# Editing an antibody Fv against a nuclear transport factor 2 family protein

The target is a nuclear transport factor 2 family protein from Ignavibacteriota. Its binding site combines strands bearing charged and hydrophobic side chains, a glycine-rich helical stretch and nearby loops.

Target sequence: MFFFFICLSFLISTAYSQTKEDSFSIKICAANYIEGFYEGNSERIEKALHPELSKRVIRTDPQSGMQRLDRLSALTLINITKGGGGKSIPQDQRIFEFKILYITGSNASVRKVAKGFFEYIHLVKRAGEWKIINVLWDFVQN

Starting Fv: VH: QVQLQQSGPELVRPGASVKMSCKASGYRFKHSGMHWVKQRPGQALEWIGMIIPGLHFFTLNQKFRGKATLNVDKSSNTAYMQLSSLTSEDSAVYYCARGDFLSMYWGQGTTLTVSS VL: DIQMTQSPASLSASVGETVTITCRASENVSDYLTWYQQKQGKSPQLLVYNEGKPAEGVPSRFSGSGSGTQFSLKINSLQPEDFGGYFCQHDDELLATFGGGTKLEVK

Numbering is sequential along each chain, not by an antibody scheme. All structures and outcomes here are model predictions, so experiments might show something different. Each design is made from and compared with the best so far, called the template.

## Heavy-chain K30A and H56F, light-chain E93I

What happens when three polar residues turn nonpolar? The design ranks better and becomes the template. In CDR-L3, Glu93 hydrogen-bonds to target Ser73 and Thr76. The pose shifts, and Ile93 lies instead against target Arg59, Trp137 and Phe139, a plausible home for a hydrophobic side chain.

Heavy-chain Phe56 loses histidine's packing on target Ile89 and Pro90, while position 30 has little contact either way. No single edit can take the credit.

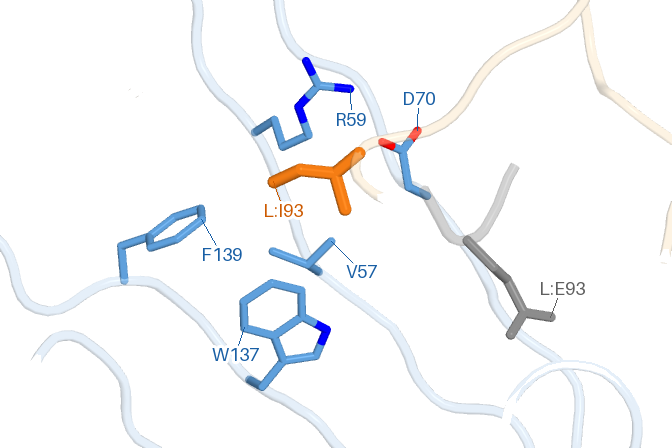
Light-chain E93I near target Arg59, Trp137 and Phe139, with the old binder overlaid on the new pose, the old side chain gray, the new orange and target residues blue. Each close-up shows one of several predicted models, with close polar atoms joined by dashes; only those that persist from model to model count as bonds in the text.

## Heavy-chain L55H, light-chain Y32H and D92T

How do two histidines and a threonine fare? Computed binding hardly moves, and the template stays. Heavy-chain His55, in CDR-H2, loses leucine's contact with target Phe117. Light-chain His32 picks up target Asp70, while Thr92 leaves it for target Leu72. Gains and losses may cancel.

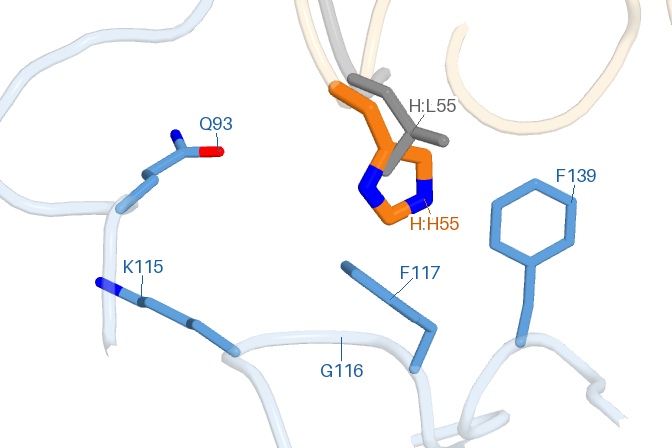
Heavy-chain L55H near target Gly116, Phe117 and Phe139.

## Heavy-chain F58K

What does lysine do in place of this CDR-H2 ring? It makes a poorer predicted binder. Phe58 covers target Gly84, Gly85 and Ser88, whereas lysine keeps only Ser88. Glycines leave the backbone exposed, which probably suits a flat ring better than a flexible, charged chain.

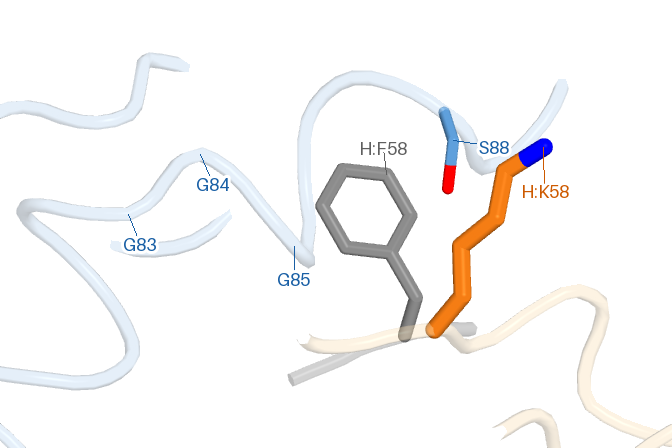
Heavy-chain F58K beside target Gly84, Gly85 and Ser88.

## Heavy-chain L55A, light-chain I93E and L95I

What if glutamate returns while two leucines change? These edits are expected to reduce affinity. The pose shifts, and light-chain Glu93 goes back to target Ser73 and Thr76, away from the aromatic patch. Light-chain position 95 loses target Ile80, and heavy-chain Ala55 only grazes the target. Lost hydrophobic packing at any of the three could be responsible.

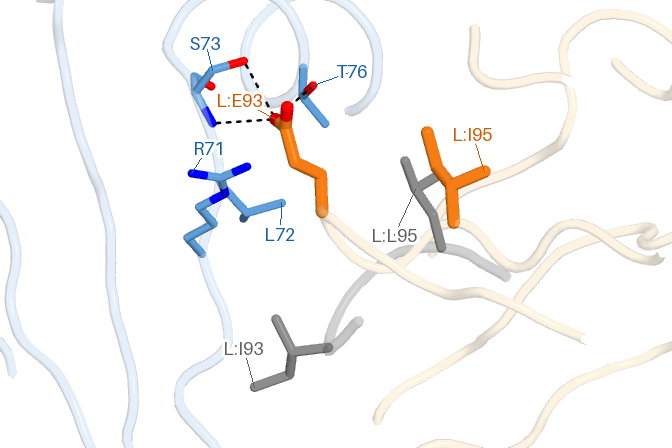
Light-chain I93E and L95I near target Leu72, Ser73 and Thr76, with the old binder overlaid on the new pose.

## Heavy-chain I52V and F58Y, light-chain L94F

Do these fairly conservative edits matter? The design ranks about level with the template, which stays. Heavy-chain Val52 still meets target Phe139, and Tyr58 keeps a ring on target Gly85, though not Gly84. Light-chain Phe94 adds target Trp137 to its contacts, with no net benefit to the design.

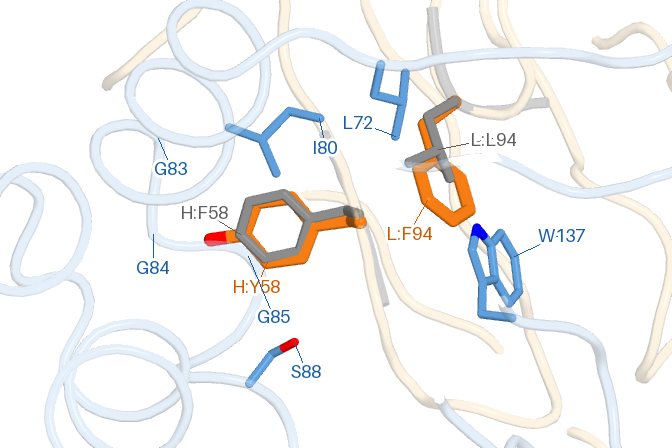
Heavy-chain F58Y and light-chain L94F with target Leu72, Ile80, Gly85 and Trp137.

## Heavy-chain F101L

How does leucine compare with phenylalanine in CDR-H3? Predicted affinity is essentially unchanged, so the template stays. Leucine trades target Pro62 for Met66 and Arg68 while still lying along Arg59 to Asp61. The ring appears dispensable.

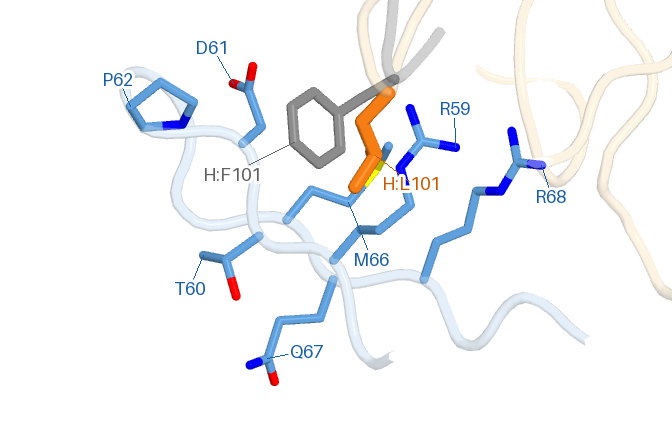
Heavy-chain F101L among target Arg59, Asp61, Pro62, Met66 and Arg68.

## Heavy-chain F56N, F101L and L102T

What if two polar edits accompany that leucine? Computed binding goes up, and all three enter the template. In CDR-H2, Asn56 keeps the backbone hydrogen bond to target Ser88, adds a bond to Gln93 and touches Pro90. Heavy-chain Thr102 retains leucine's contact with target Met66. Since F101L alone is neutral, the gain probably involves one or both polar edits.

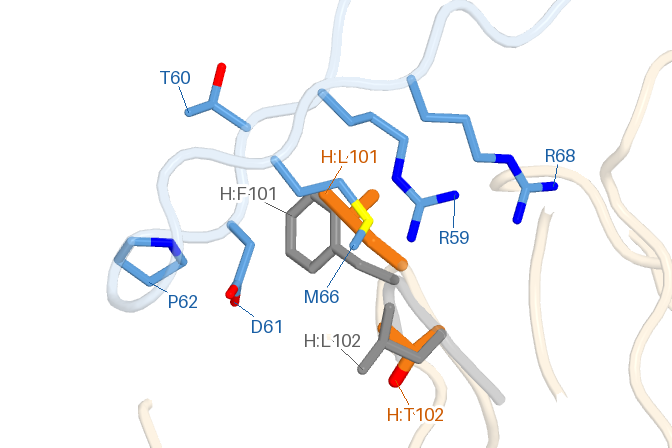
Heavy-chain F101L and L102T near target Asp61, Met66 and Arg68.

## Heavy-chain L101P, light-chain Y32V and L95Y

What follows from proline, valine and tyrosine in three different loops? Together they are predicted to destabilize the complex. Heavy-chain Pro101 gives up packing against target Met66 and Arg68. Light-chain Val32 lacks tyrosine's hydrogen bond to the target Leu69 backbone, and Tyr95 moves from target Ile80 to Leu72 and Thr76. New hydrogen bonds elsewhere apparently fail to compensate.

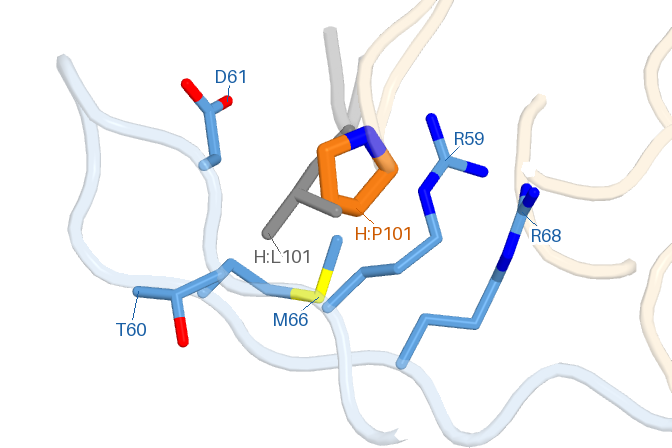
Heavy-chain L101P with target Arg59, Asp61, Met66 and Arg68.

## Heavy-chain F57S and F58I, light-chain Y32F

How does the design respond to removing two rings and a hydroxyl? It ranks far worse. Heavy-chain Phe57 nestles among target Phe37, Gly85, Gly86 and Ile89, and serine keeps only the Ile89 packing. Heavy-chain Ile58 no longer covers target Gly84 and Gly85, and light-chain Phe32 loses the bond to target Leu69.

Several new hydrogen bonds form to the target backbone, which suggests that such bonds are no substitute for aromatic packing here, although the three effects cannot be separated.

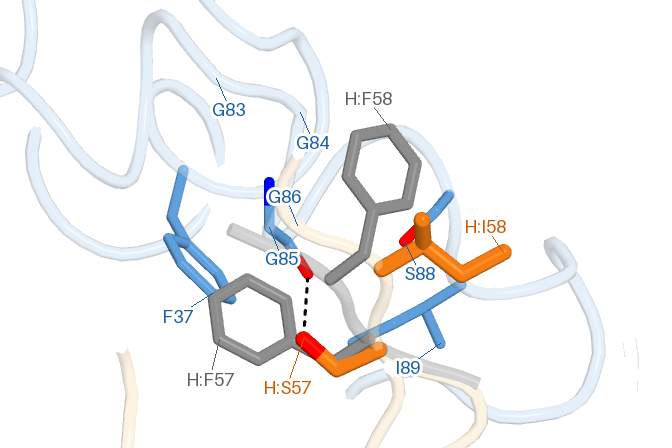
Heavy-chain F57S and F58I near target Phe37, Gly84, Gly85 and Ile89.

## Light-chain Y32H

What does this CDR-L1 histidine do on its own? It gives a better predicted binder, which becomes the template. Like tyrosine, it rests against target Arg68 and hydrogen-bonds to the Leu69 backbone, but it also contacts Asp70. A compact polar ring may suit these charged surroundings, though heavy-chain contacts also rearrange and could contribute.

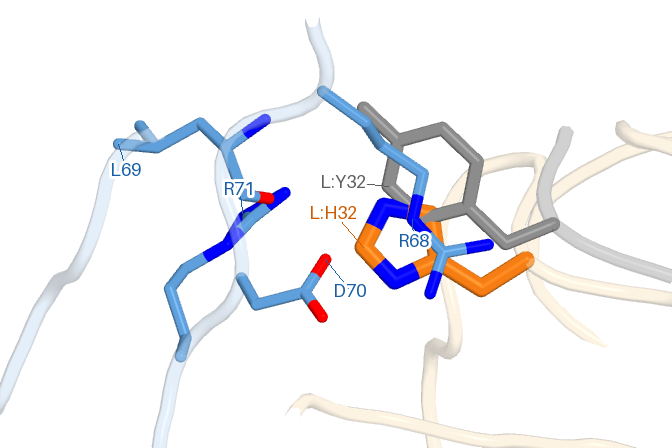
Light-chain Y32H beside target Arg68, Leu69 and Asp70.

## Heavy-chain Y105W

Does a larger ring at the end of CDR-H3 change anything? The ranking is much the same, and the edit is not kept. Tyr105 only brushes target Gln63, and tryptophan finds no lasting partner, so this position seems peripheral.

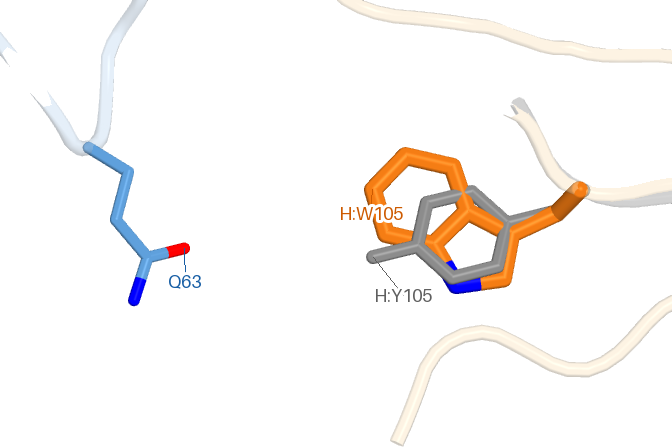
Heavy-chain Y105W with target Gln63.

## Heavy-chain L55H and F58K, light-chain S30D

What comes of adding a histidine and two charges? Computed binding goes down. Light-chain Asp30 forms a salt bridge with target Arg71, which serine scarcely reaches. However, heavy-chain His55 loses target Gly116 and Phe117, and Lys58 loses target Gly84 and Gly85. Those losses probably outweigh the new ion pair.

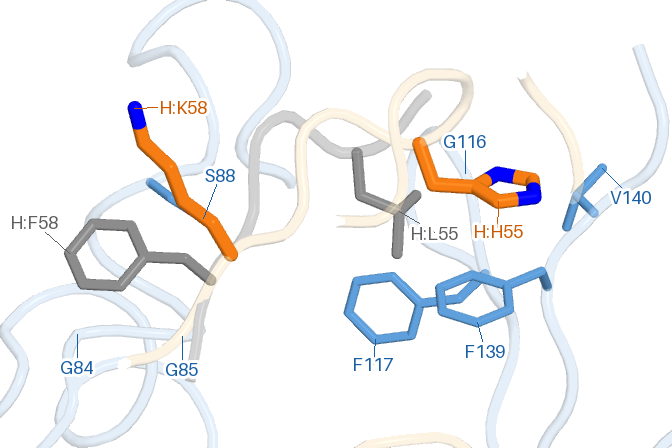
Heavy-chain L55H and F58K near target Gly84, Gly85, Phe117 and Phe139.

## Heavy-chain S32Y, L55H and N56F

How do three new heavy-chain rings fare? The result is a poorer predicted binder. In CDR-H1, Tyr32 reaches target Asp61 and Pro62, where serine has no stable contact. Yet His55 again loses target Phe117, Phe56 forfeits the bonds to target Ser88, and neighboring Phe57 slips off target Ile80, Gly85 and Gly86. A disturbed CDR-H2 is the likely cost.

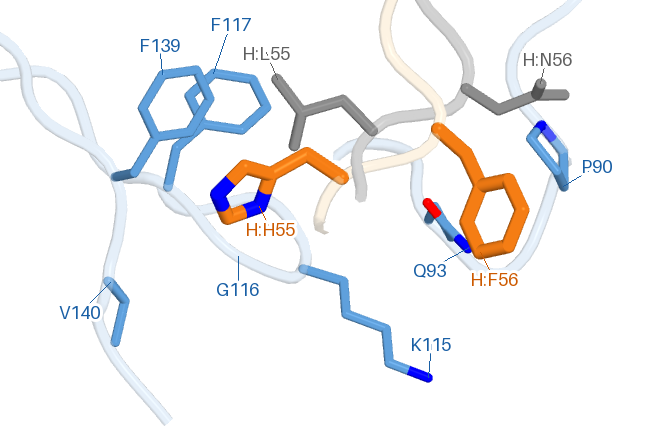
Heavy-chain L55H and N56F with target Pro90, Gln93, Phe117 and Phe139.

## Heavy-chain L55H

What does this histidine do in isolation? It is expected to reduce affinity. Contacts with target Gly116 and Phe139 survive, but the one with Phe117 does not, suggesting that these rings prefer a nonpolar partner. This penalty may have masked the benefit of light-chain Y32H when the two appeared together.

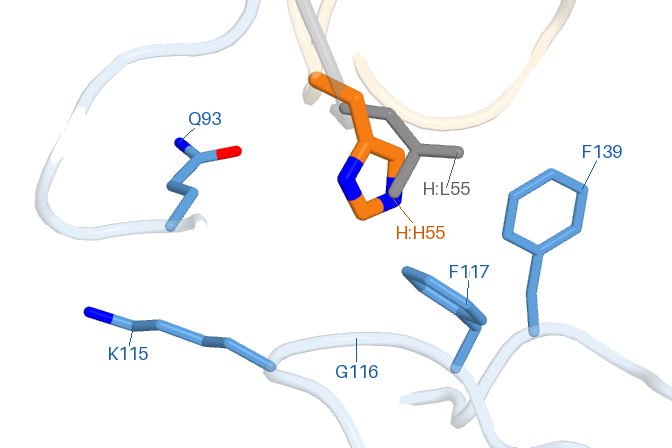
Heavy-chain L55H beside target Gly116, Phe117 and Phe139.

## Heavy-chain F58K, light-chain D92T and L94Y

What if Lys58 comes with two CDR-L3 edits? The design ranks worse. Light-chain Thr92 removes a negative charge beside target Asp70, and Tyr94 trades target Ile80 for Asp70 and a hydrogen bond to Trp137. Any benefit seems too small to offset heavy-chain position 58 leaving the target glycines again.

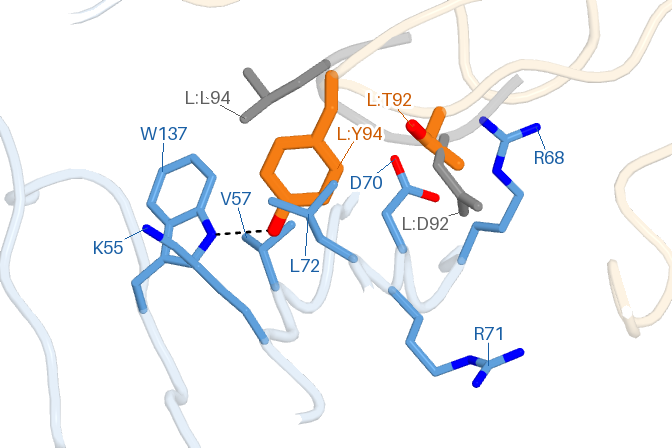
Light-chain L94Y and D92T near target Asp70, Leu72 and Trp137.

## Heavy-chain F58K on the updated template

How does lysine alone behave in this background? Computed binding goes down sharply. Packing on target Gly84 and Gly85 gives way to contact with Ser88, and heavy-chain Phe57 loses target Gly86 and Ile89. Phe58 therefore seems both to cover the glycines and to help seat its neighbor.

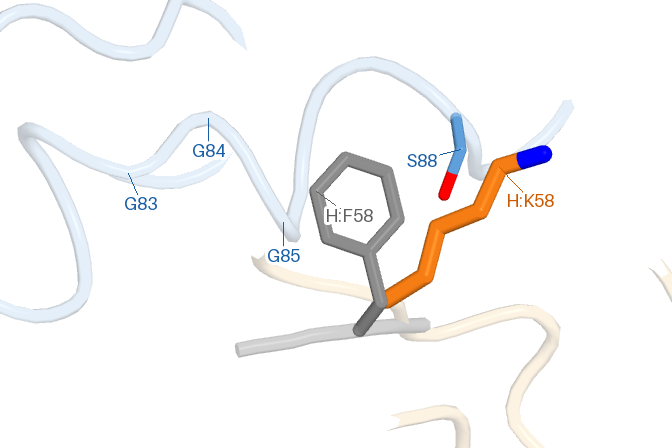
Heavy-chain F58K with target Gly83, Gly84, Gly85 and Ser88.

## The final design

The best design is the template established by light-chain Y32H. Relative to the start, it carries heavy-chain K30A, H56N, F101L and L102T with light-chain Y32H and E93I. It ranks far better than the starting Fv, and its interface is predicted with confidence.

Final Fv: VH: QVQLQQSGPELVRPGASVKMSCKASGYRFAHSGMHWVKQRPGQALEWIGMIIPGLNFFTLNQKFRGKATLNVDKSSNTAYMQLSSLTSEDSAVYYCARGDLTSMYWGQGTTLTVSS VL: DIQMTQSPASLSASVGETVTITCRASENVSDHLTWYQQKQGKSPQLLVYNEGKPAEGVPSRFSGSGSGTQFSLKINSLQPEDFGGYFCQHDDILLATFGGGTKLEVK

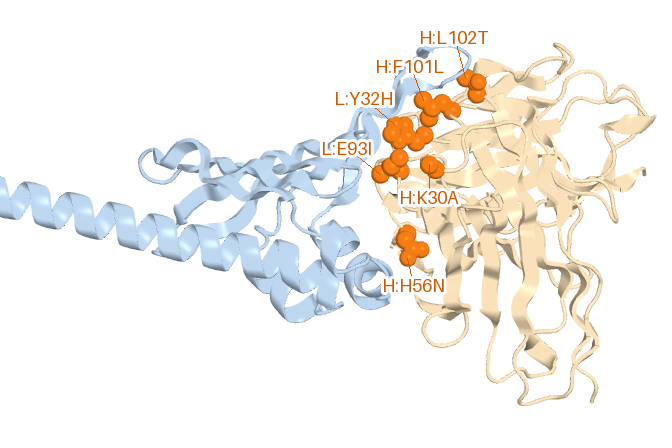
The whole final complex, with the target pale blue, the binder pale orange and side chains that differ from the start as orange spheres.

## What this target wants from a binder

The predictions favor a hydrophobic CDR-H2. Heavy-chain Leu55 against target Phe117 and Phe139, and a flat ring at heavy-chain 58 over the glycine stretch, have the firmest support, from single edits. Grouped edits also point to heavy-chain Phe57 against target Phe37 and Ile89, with a small polar Asn56 near target Ser88.

On the light chain, the predictions favor His32, a hydrogen-bonding ring beside target Arg68 to Asp70. Less certainly, they favor hydrophobic Ile93 near target Val57 and Trp137. Heavy-chain 101 accepts leucine or phenylalanine along target Arg59 to Asp61.

Avoid lysine at heavy-chain 58 and histidine at 55, and be wary of heavy-chain Ala55, Ser57 and Pro101, which appear only in poorer combinations. In these models, extra salt bridges and hydrogen bonds do not make up for losing the packing of heavy-chain Leu55, Phe57 and Phe58.